Mutations in a minibinder against a Marinobacterium thioredoxin-related protein

The starting design was a 93-residue minibinder, modelled with its first and fourth helices against a loop-rich face of a thioredoxin-related protein from Marinobacterium (possibly a single domain of it). All structures and binding effects described here were computed, and none was measured in an experiment.

Target sequence: MRLLAALLLLFSAHLQATEKLPWFIGFEALKSNDTPPKVLVLLFSQPDCHYCDQVRTDFLLPLQHQQRPELAIRELKIPGSGDVLGPLNERLSADAFARRYAISFFPSVLMLSMQGDALAAPLIGISSPDFYGYYLDQAIEQALAATAQ

Starting binder sequence: QQYSSRQSDVFNKILQYLFKNIFNKKKELTEEDYEDFYDFLEEEGIEEDVDFLLSEDFLEYFAKVLKQYFGDNGEKIYALFKRAAERLRRAKQ

The two are predicted to dock like this:
């Protein structure tokens, strides 16, 4: 009985361990670090979005776990997230922020500078796992190169 | 709203090409830029997707994306894209 109870406790702990990305709340929060990131990798997502969960779990959380200080990995859920501060500290709803960047499909991933400028092509929707990782890596490389200039 | 996996693949390929080869140019788009883009579409086998790429819903959204991410070149890139996609559709038939 104790072995079965221990297995049930381990199973319950696994069901509770759903990892999330930090919410995007604005550019000032990113710039206030001692060593600010150079590139924001921003996931635009929706509630009950399987492909959004796939992008988060299969691509963005592994990237976050690499702890690359030049990157900030954040999520903005639409609807769901609260207001954000734009690059000039202007207050925007999450929906207004997404519209500013022409985000109408979910998931979408965007690479932004700390000034709110797009540094690479947006990734719109999800391709197959083999291609999506390649496109994400290319977009991040392009974004980092743009910040070096 | 979602695209299929193939549709997203095609869209992301096109955007990646445009950012790599067009966005870095500050000058006017040339006939060489057009022919290179057309060759890219052929090489990637995108002629199978031309009905999607020329659909009203895709073109409307693509125009918004181009305006947002390519600035003053957005309208010129849109014209180049439509010209190449229409040529592909004619060649497919």
């Amino acid at each position: 009985m104790r072995l079965l109870a221990a297995l049930l406790l381990l199973f319950s702990a696994h069901l509770q361990a759903t990892e999330k990305l930090p919410w995007f709340i604005g550019f000032e929060a990113l710039k206030s670090n001692d060593t600010p990131p150079k590139v924001l990798v921003l996931l635009f997502s929706q509630p009950d979005c399987h492909y959004c969960d796939q992008v988060r779990t299969d691509f963005l959380l592994p990237l976050q776990h690499q702890q690359r200080p030049e990157l900030a990995i954040r999520e903005l859920k639409i609807p769901g997230s609260g207001d954000v501060l734009g690059p000039l500290n202007e207050r925007l709803s999450a929906d207004a922020f997404a519209r500013r960047y022409a985000i109408s499909f979910f998931p979408s991933v965007l690479m932004l500078s700390m000034q709110g400028d797009a540094l690479a092509a947006p990734l719109i929707g999800i391709s197959s796992p083999d291609f999506y990782g390649y496109y994400l890596d290319q977009a991040i490389e392009q974004a980092l190169a743009a910040t070096a200039q | 709203q979602q695209y299929s996996s193939r549709q997203s693949d095609v869209f992301n390929k096109i955007l990646q090409y445009l950012f790599k080869n067009i966005f870095n140019k500050k000058k006017e788009l040339t006939e060489e830029d057009y022919e290179d883009f057309y060759d890219f579409l052929e090489e990637e086998g995108i002629e199978e997707d031309v009905d999607f790429l020329l659909s009203e819903d895709f073109l409307e959204y693509f125009a918004k994306v181009l305006k947002q991410y390519f600035g003053d070149n957005g309208e010129k890139i849109y014209a180049l894209f439509k010209r190449a996609a229409e040529r592909l559709r004619r060649a497919k038939q």

Binder helix 1 ran along the target's Ala120–Ser128 loop and reached its helical residues Phe131 and Tyr135. Helix 4 covered the target's Arg100–Phe105 stretch and also met Leu110, Ala118, Pro122 and Ile124. The binder's N-terminal tail lay on target Phe105. Each mutant was built from the best design so far, the incumbent, and compared with it.

1. Val65→Trp. In binder helix 4, Val65 only grazed target Ala102 and Pro122. The mutant was far inferior by the score and was dropped. It could not be placed on the target with confidence, probably because the gap that held a valine had no room for an indole ring.

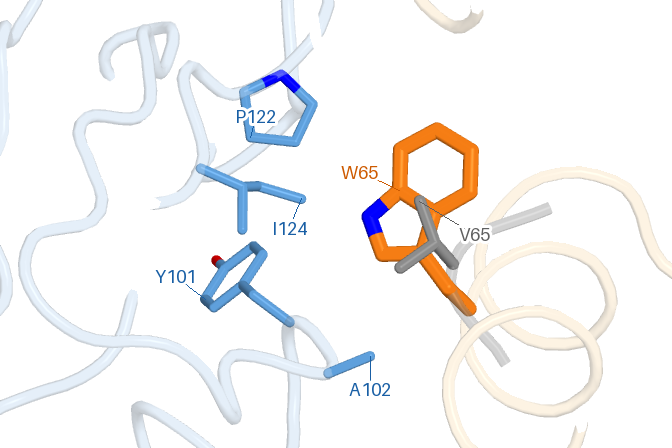
Val65→Trp near target Tyr101, Ala102, Pro122 and Ile124, with the old side chain in gray, the new one in orange and target residues in blue. Throughout, dashed lines are the polar contacts of just the one model drawn; the text follows the consensus of the predictions, so the two can differ.

2. Ser4→Lys and Gln68→Arg. Ser4, in the binder's tail, brushed target Ile126, while Gln68, in helix 4, hydrogen-bonded to the target's Arg100 backbone and packed against Tyr101 and Ala102. The score was essentially unchanged, and the incumbent stayed. Both new residues repeated the old contacts. Arginine, like glutamine, offers a hydrogen-bond donor on a flexible stem, which may explain the even exchange.

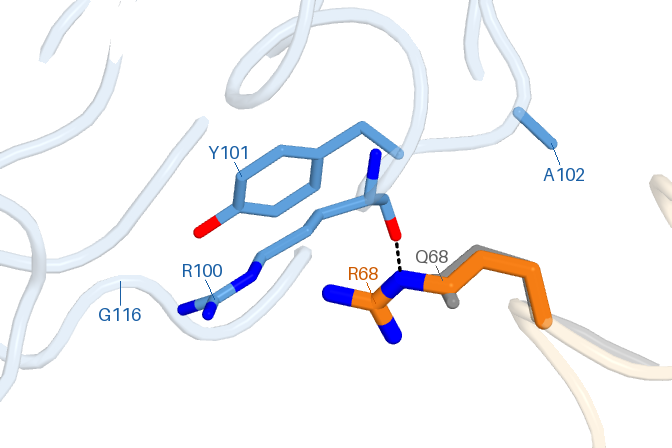
Gln68→Arg beside target Arg100, Tyr101 and Ala102.

3. Gln1→Asn. The binder's first residue rested on target Phe105. The mutant scored about level with the incumbent and was not kept. Asn1 touched the same ring, suggesting that the flexible terminus could accommodate a shorter amide.

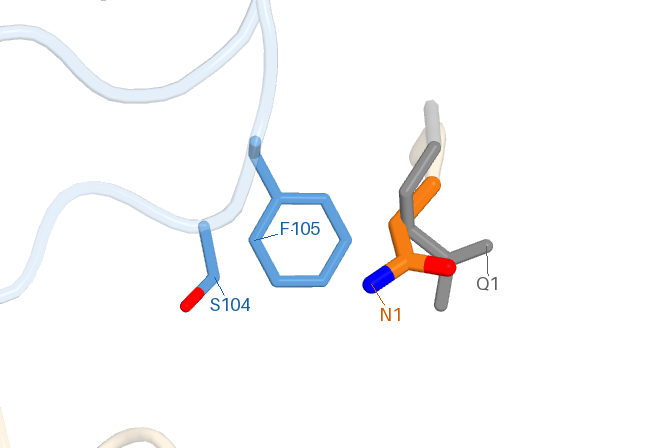
Gln1→Asn near target Ser104 and Phe105.

4. Tyr69→Glu. From binder helix 4, Tyr69 hydrogen-bonded to the target's Tyr101 backbone and packed among Tyr101, Leu110, Ala118 and Pro122. By the score this mutant was inferior, and it was set aside. The binder adopted a different pose, in which Glu69 made only glancing contact with target Ser127. A carboxylate was probably ill suited to the largely nonpolar pocket, and could not donate a hydrogen bond as the tyrosine hydroxyl could.

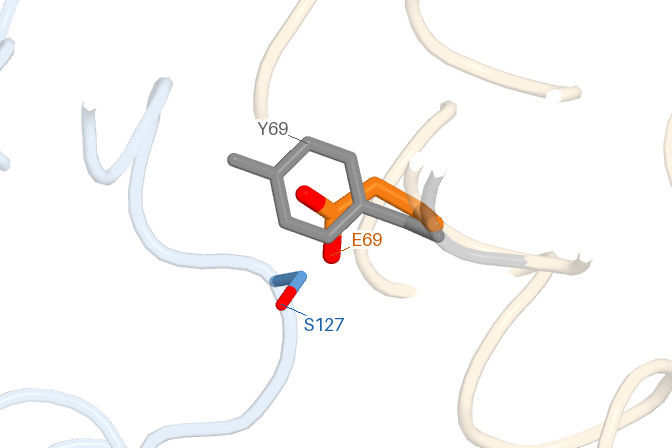
Tyr69→Glu and target Ser127, with the earlier binder overlaid on the mutant's model.

5. Gln16→Ala and Phe19→Met. Both lay in binder helix 1, where Gln16 packed against target Tyr135 and hydrogen-bonded to its backbone, and Phe19 covered target Ala120 and Ala121. The pair proved inferior by the score and was discarded. Neither new residue held a steady contact, the pose shifted, and binder Asn12 came away from target Leu123. This end of the helix had apparently lost its support, though the two mutations could not be judged separately.

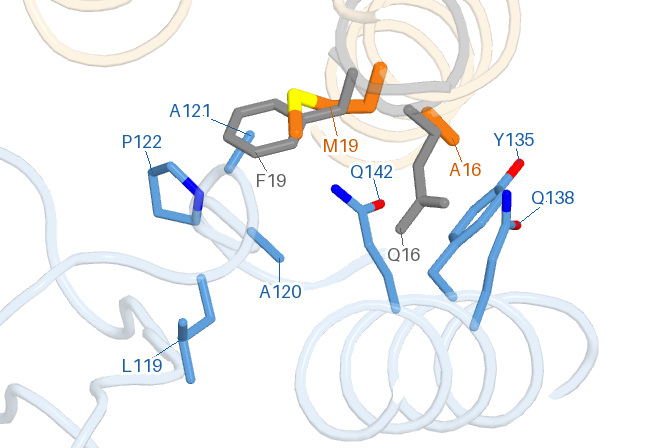
Gln16→Ala and Phe19→Met near target Ala120, Ala121, Tyr135 and Gln142.

6. Tyr3→Leu. Tyr3, in the binder's tail, leaned on target Phe105. The score hardly moved, so the incumbent was retained. Leu3 packed against the same residue, implying that a nonpolar surface was enough there, without an aromatic ring or hydroxyl.

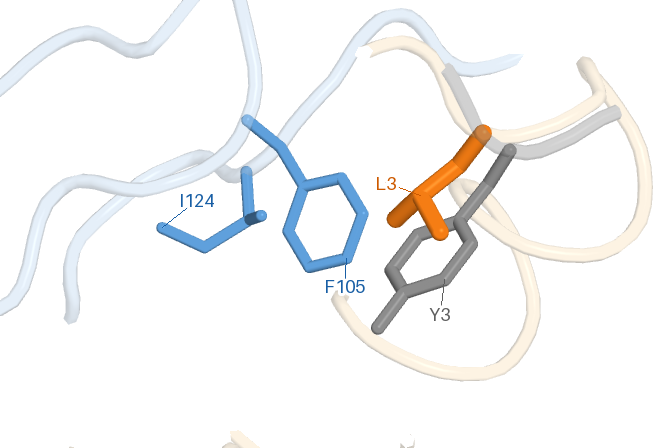
Tyr3→Leu near target Phe105 and Ile124.

7. Tyr3→Glu and Asp9→Tyr. Besides the contact of Tyr3 with target Phe105, this mutant altered binder helix 1, where Asp9 lay against target Ser127 and Phe131 and hydrogen-bonded to Tyr135. It came out far inferior by the score and was rejected. No reliable pose emerged. A charge beside Phe105, a bulky ring replacing a small hydrogen-bond acceptor, or both could have been responsible.

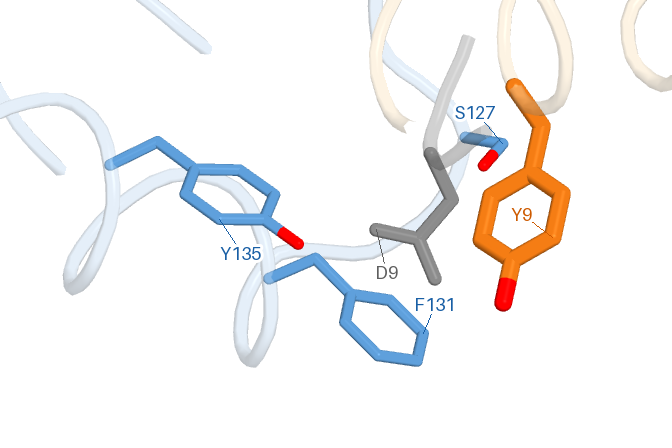
Asp9→Tyr near target Ser127, Phe131 and Tyr135.

8. Phe11→Arg and Lys13→Val. These residues of binder helix 1 packed against target Ile124 and Tyr135, respectively. The score rated the mutant far inferior, and the incumbent stood. Its placement on the target was uncertain. Arginine would bring a charge to a hydrophobic contact, and valine is both shorter than lysine and less favorable in a helix, so either might have done harm.

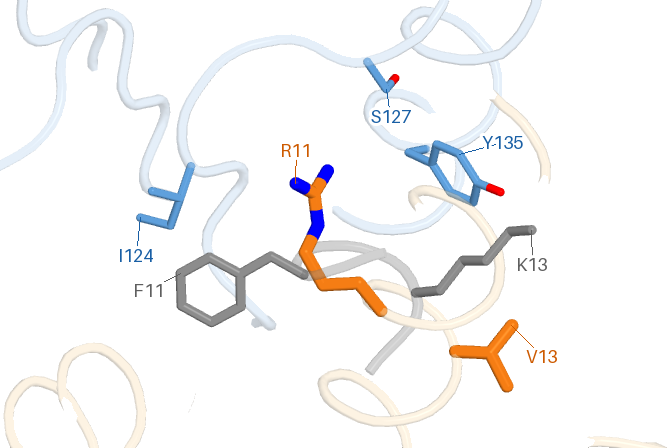
Phe11→Arg and Lys13→Val near target Ile124, Ser127 and Tyr135.

9. Tyr61→Phe. In binder helix 4, Tyr61 hydrogen-bonded to the target's Ala102 backbone and packed against Ser104, Phe105 and Ile124. Removing its hydroxyl gave a mutant far inferior by the score, which was not kept. The model no longer settled on a trustworthy pose. Since the ring remained, the hydrogen bond was probably important for holding helix 4 in register.

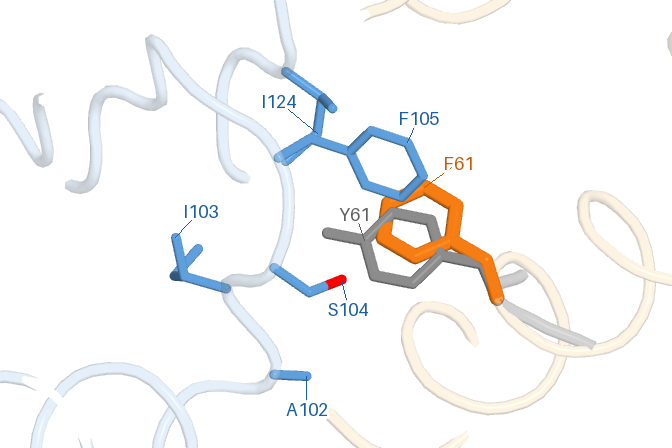
Tyr61→Phe among target Ala102, Ser104, Phe105 and Ile124.

10. Leu15→Ile. Leu15, in binder helix 1, lightly touched target Ala121, Pro122 and Ile124. The mutant was far inferior by the score and went no further. No binding mode was confidently predicted, a larger effect than those faint contacts explained. Branching next to the backbone may have disturbed the helix or its packing.

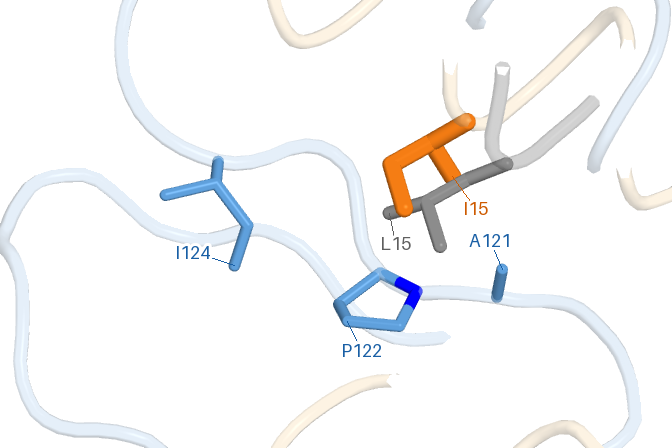
Leu15→Ile near target Ala121, Pro122 and Ile124.

11. Phe19→Tyr and Tyr69→Leu. Binder Phe19 lay over target Ala120 and Ala121, and binder Tyr69 occupied the pocket formed by Tyr101, Leu110, Ala118 and Pro122. Together the mutations were far inferior by the score, and neither was carried forward. The complex could not be modelled with confidence. Leucine, like glutamate earlier, lacked the ring and hydroxyl at position 69, but the added hydroxyl at position 19 might also have interfered.

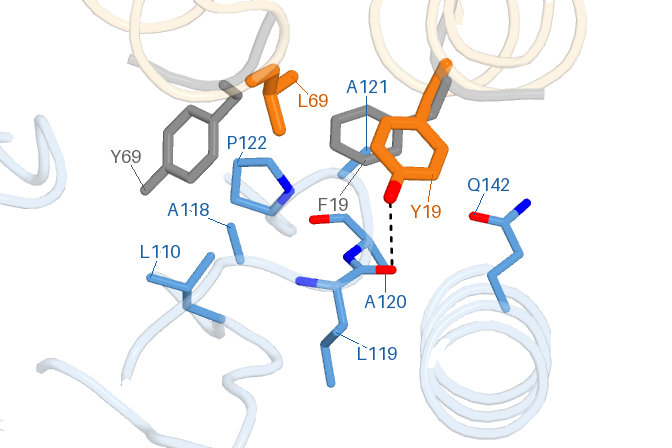
Phe19→Tyr and Tyr69→Leu near target Leu110, Ala118, Ala120, Ala121 and Pro122.

12. Phe11→Gln and Lys13→Arg. In the incumbent, Phe11 met target Ile124 and Lys13 met target Tyr135. This combination ranked far inferior by the score and was dropped. Both new side chains still reached those partners, but binder Tyr61 lost its hydrogen bond to the target's Ala102 backbone. Lysine to arginine was the milder change, so the polar residue against Ile124 was the likelier cause, although it was not tested alone.

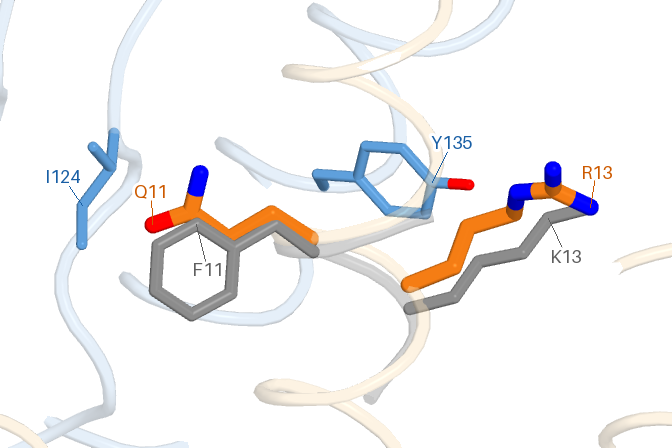
Phe11→Gln and Lys13→Arg beside target Ile124 and Tyr135.

13. Ser8→Phe and Asp49→Phe. Ser8, in binder helix 1, sat against target Gly125 and Ile126 and hydrogen-bonded to the Ile126 backbone; Asp49, in helix 3, had no lasting target contact. The mutant was superior by the score and became the incumbent, with both mutations carried forward. Phe8 gave up the hydrogen bond but spread across target Phe105, Ile124, Gly125 and Ile126, while Phe49 stayed clear of the target. Binder Asp9 gained a hydrogen bond to target Ser127, Ser5 lost its bond to the Ser128 backbone, and Gln68 slipped off Ala102. Covering more hydrophobic surface was a plausible source of the gain, though this pair alone could not establish that.

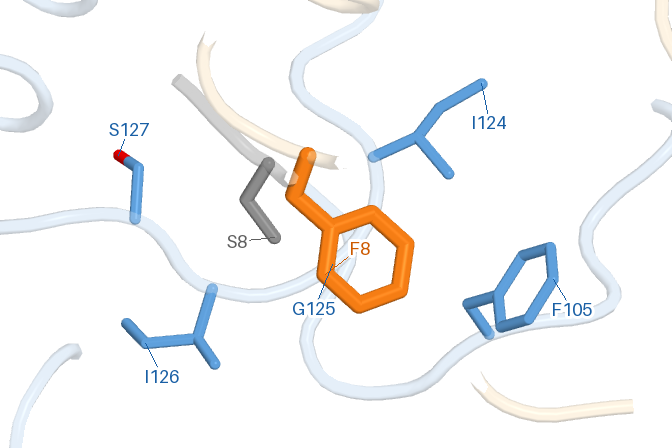
Ser8→Phe near target Phe105, Ile124, Gly125 and Ile126.

14. Val65→Arg. In the new incumbent, binder Val65 packed against target Ile124. By the score the mutant was far inferior, and valine was retained. As with tryptophan, no dependable pose was found. Both replacements were much larger than valine, which pointed to limited space, and arginine also brought a charge to a nonpolar spot.

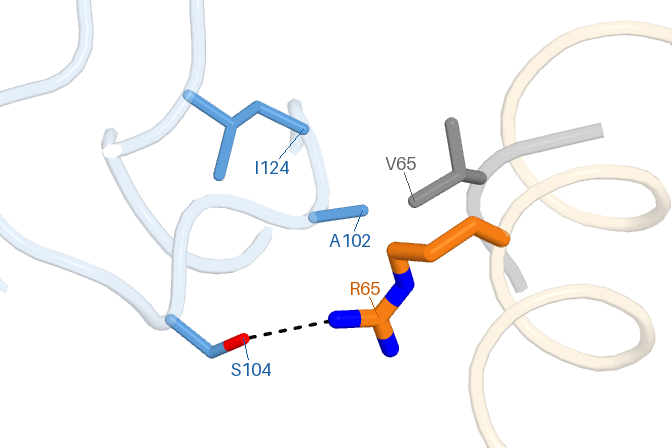
Val65→Arg near target Ala102, Ser104 and Ile124.

15. Phe8→Leu and Phe19→Leu. Binder Phe8 covered target Phe105 and Ile124–Ile126, while Phe19 now touched target Leu119, Ala120, Ala121 and Gln142. The double mutant fared far worse, ranking well inferior by the score, and was discarded. Its docking was too uncertain to assign contacts. Leucine preserved hydrophobicity, so the size or flat face of one or both rings probably mattered.

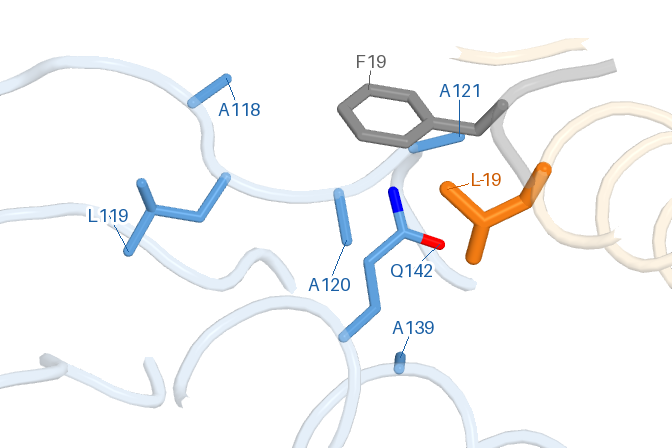
Phe19→Leu near target Leu119, Ala120, Ala121 and Gln142.

16. Phe8→Ala. This changed only the binder residue spanning target Phe105, Ile124, Gly125 and Ile126. The result was far inferior by the score, and Phe8 stayed. Ala8 kept Gly125 and Ile126 but reached neither Phe105 nor Ile124. Binder Asp9 switched its hydrogen bond from target Ser127 to Tyr135, Ser5 regained the Ser128 backbone, and Gln2 met target Tyr51. Because Phe49 was still present, this mutant isolated the value of the ring at position 8 and supported it as the source of the earlier gain.

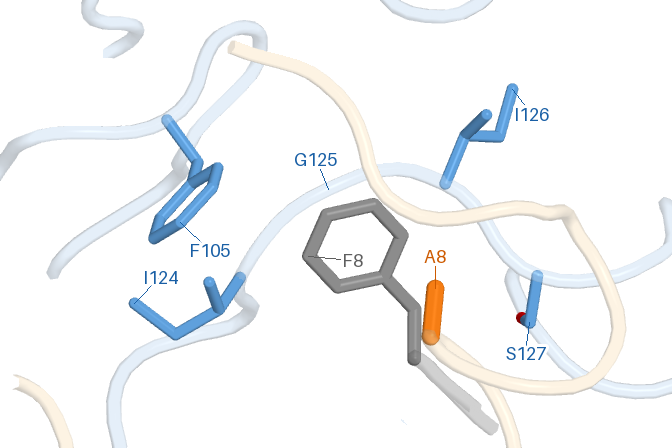
Phe8→Ala near target Phe105, Ile124, Gly125 and Ile126.

17. Phe11→Met and Leu15→Ile. Both binder residues packed against target Ile124. The score placed the mutant far inferior to the incumbent, which was kept. Met11 only skimmed target Phe105 and Ile124, and Ile15 moved onto Pro122. Binder Gln16 and Tyr61 lost their hydrogen bonds to the target backbone and Val65 left Ile124, although Gln68 recovered its contacts with Arg100 and Ala102. Packing around Ile124 seemed to have loosened. Ile15 had already done badly alone, so Met11 could not be singled out.

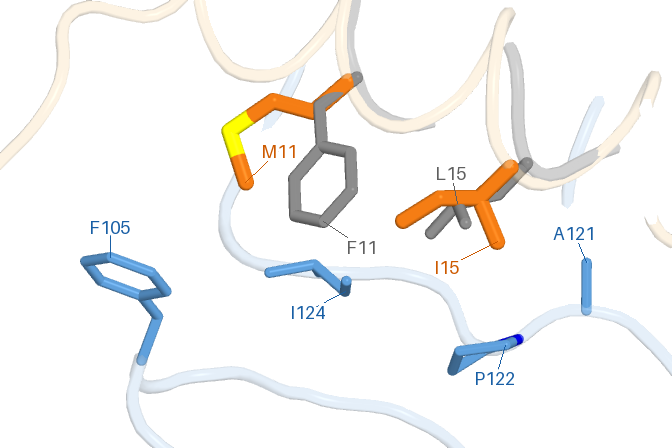
Phe11→Met and Leu15→Ile near target Phe105, Pro122 and Ile124.

18. Gln68→Thr. In the incumbent, Gln68 of binder helix 4 packed only against target Tyr101. Threonine was superior by the score, and this mutant took over as the incumbent. Thr68 touched both Tyr101 and Ala102. Binder Lys64 also reached Ala102, Asn12 gained target Tyr135, and Phe19 traded packing on Leu119 and Gln142 for Pro122, while Val65 eased off Ile124. A compact side chain may have let the helix seat better than the long glutamine or arginine did.

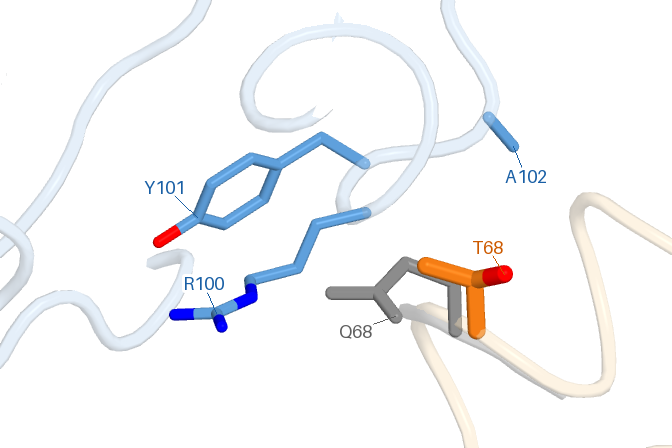
Gln68→Thr beside target Arg100, Tyr101 and Ala102.

The best design overall carried Ser8→Phe, Asp49→Phe and Gln68→Thr. It was far superior to the start by the score, and its interface was predicted with confidence.

Final binder sequence: QQYSSRQFDVFNKILQYLFKNIFNKKKELTEEDYEDFYDFLEEEGIEEFVDFLLSEDFLEYFAKVLKTYFGDNGEKIYALFKRAAERLRRAKQ

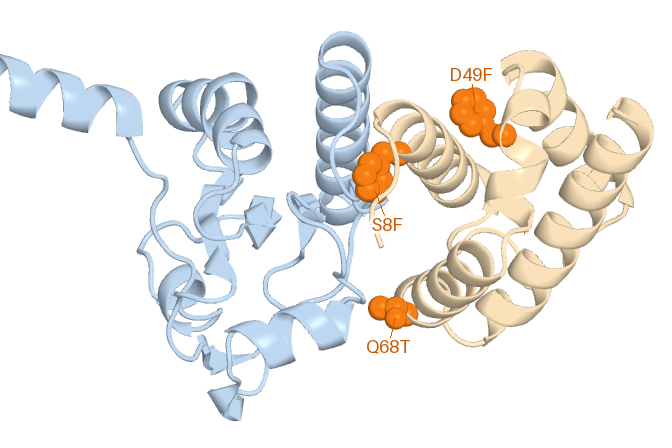
The whole final complex, with the target in pale blue, the binder in pale orange and the side chains that differ from the start as orange spheres.

For this target, the predictions favored hydrophobic cover around Ile124 and Phe105. Binder position 8 did best with a phenylalanine spanning that patch, supported by Phe11 and Leu15. On helix 4, they favored tyrosine at 61 and 69, each combining ring packing with a hydrogen bond to the target backbone, at Ala102 and Tyr101 respectively. Small side chains suited the positions between them: valine at 65 and threonine at 68.

Along helix 1, the preferred model kept Asp9 hydrogen-bonded to target Ser127 and Ser128, Asn12 to the Ile124 backbone and Gln16 to the Tyr135 backbone, with Lys13 against Tyr135 and Phe19 over Ala120–Pro122. Evidence for these was less direct, since Asn12 was never mutated and the others changed only in pairs. The tail tolerated modest substitutions, and Phe49 had no demonstrated role.

The predictions argued against bulk at 65, isoleucine at 15, a small residue at 8, removal of the hydroxyl at 61, an acid at 69 and, less certainly, a polar residue at 11.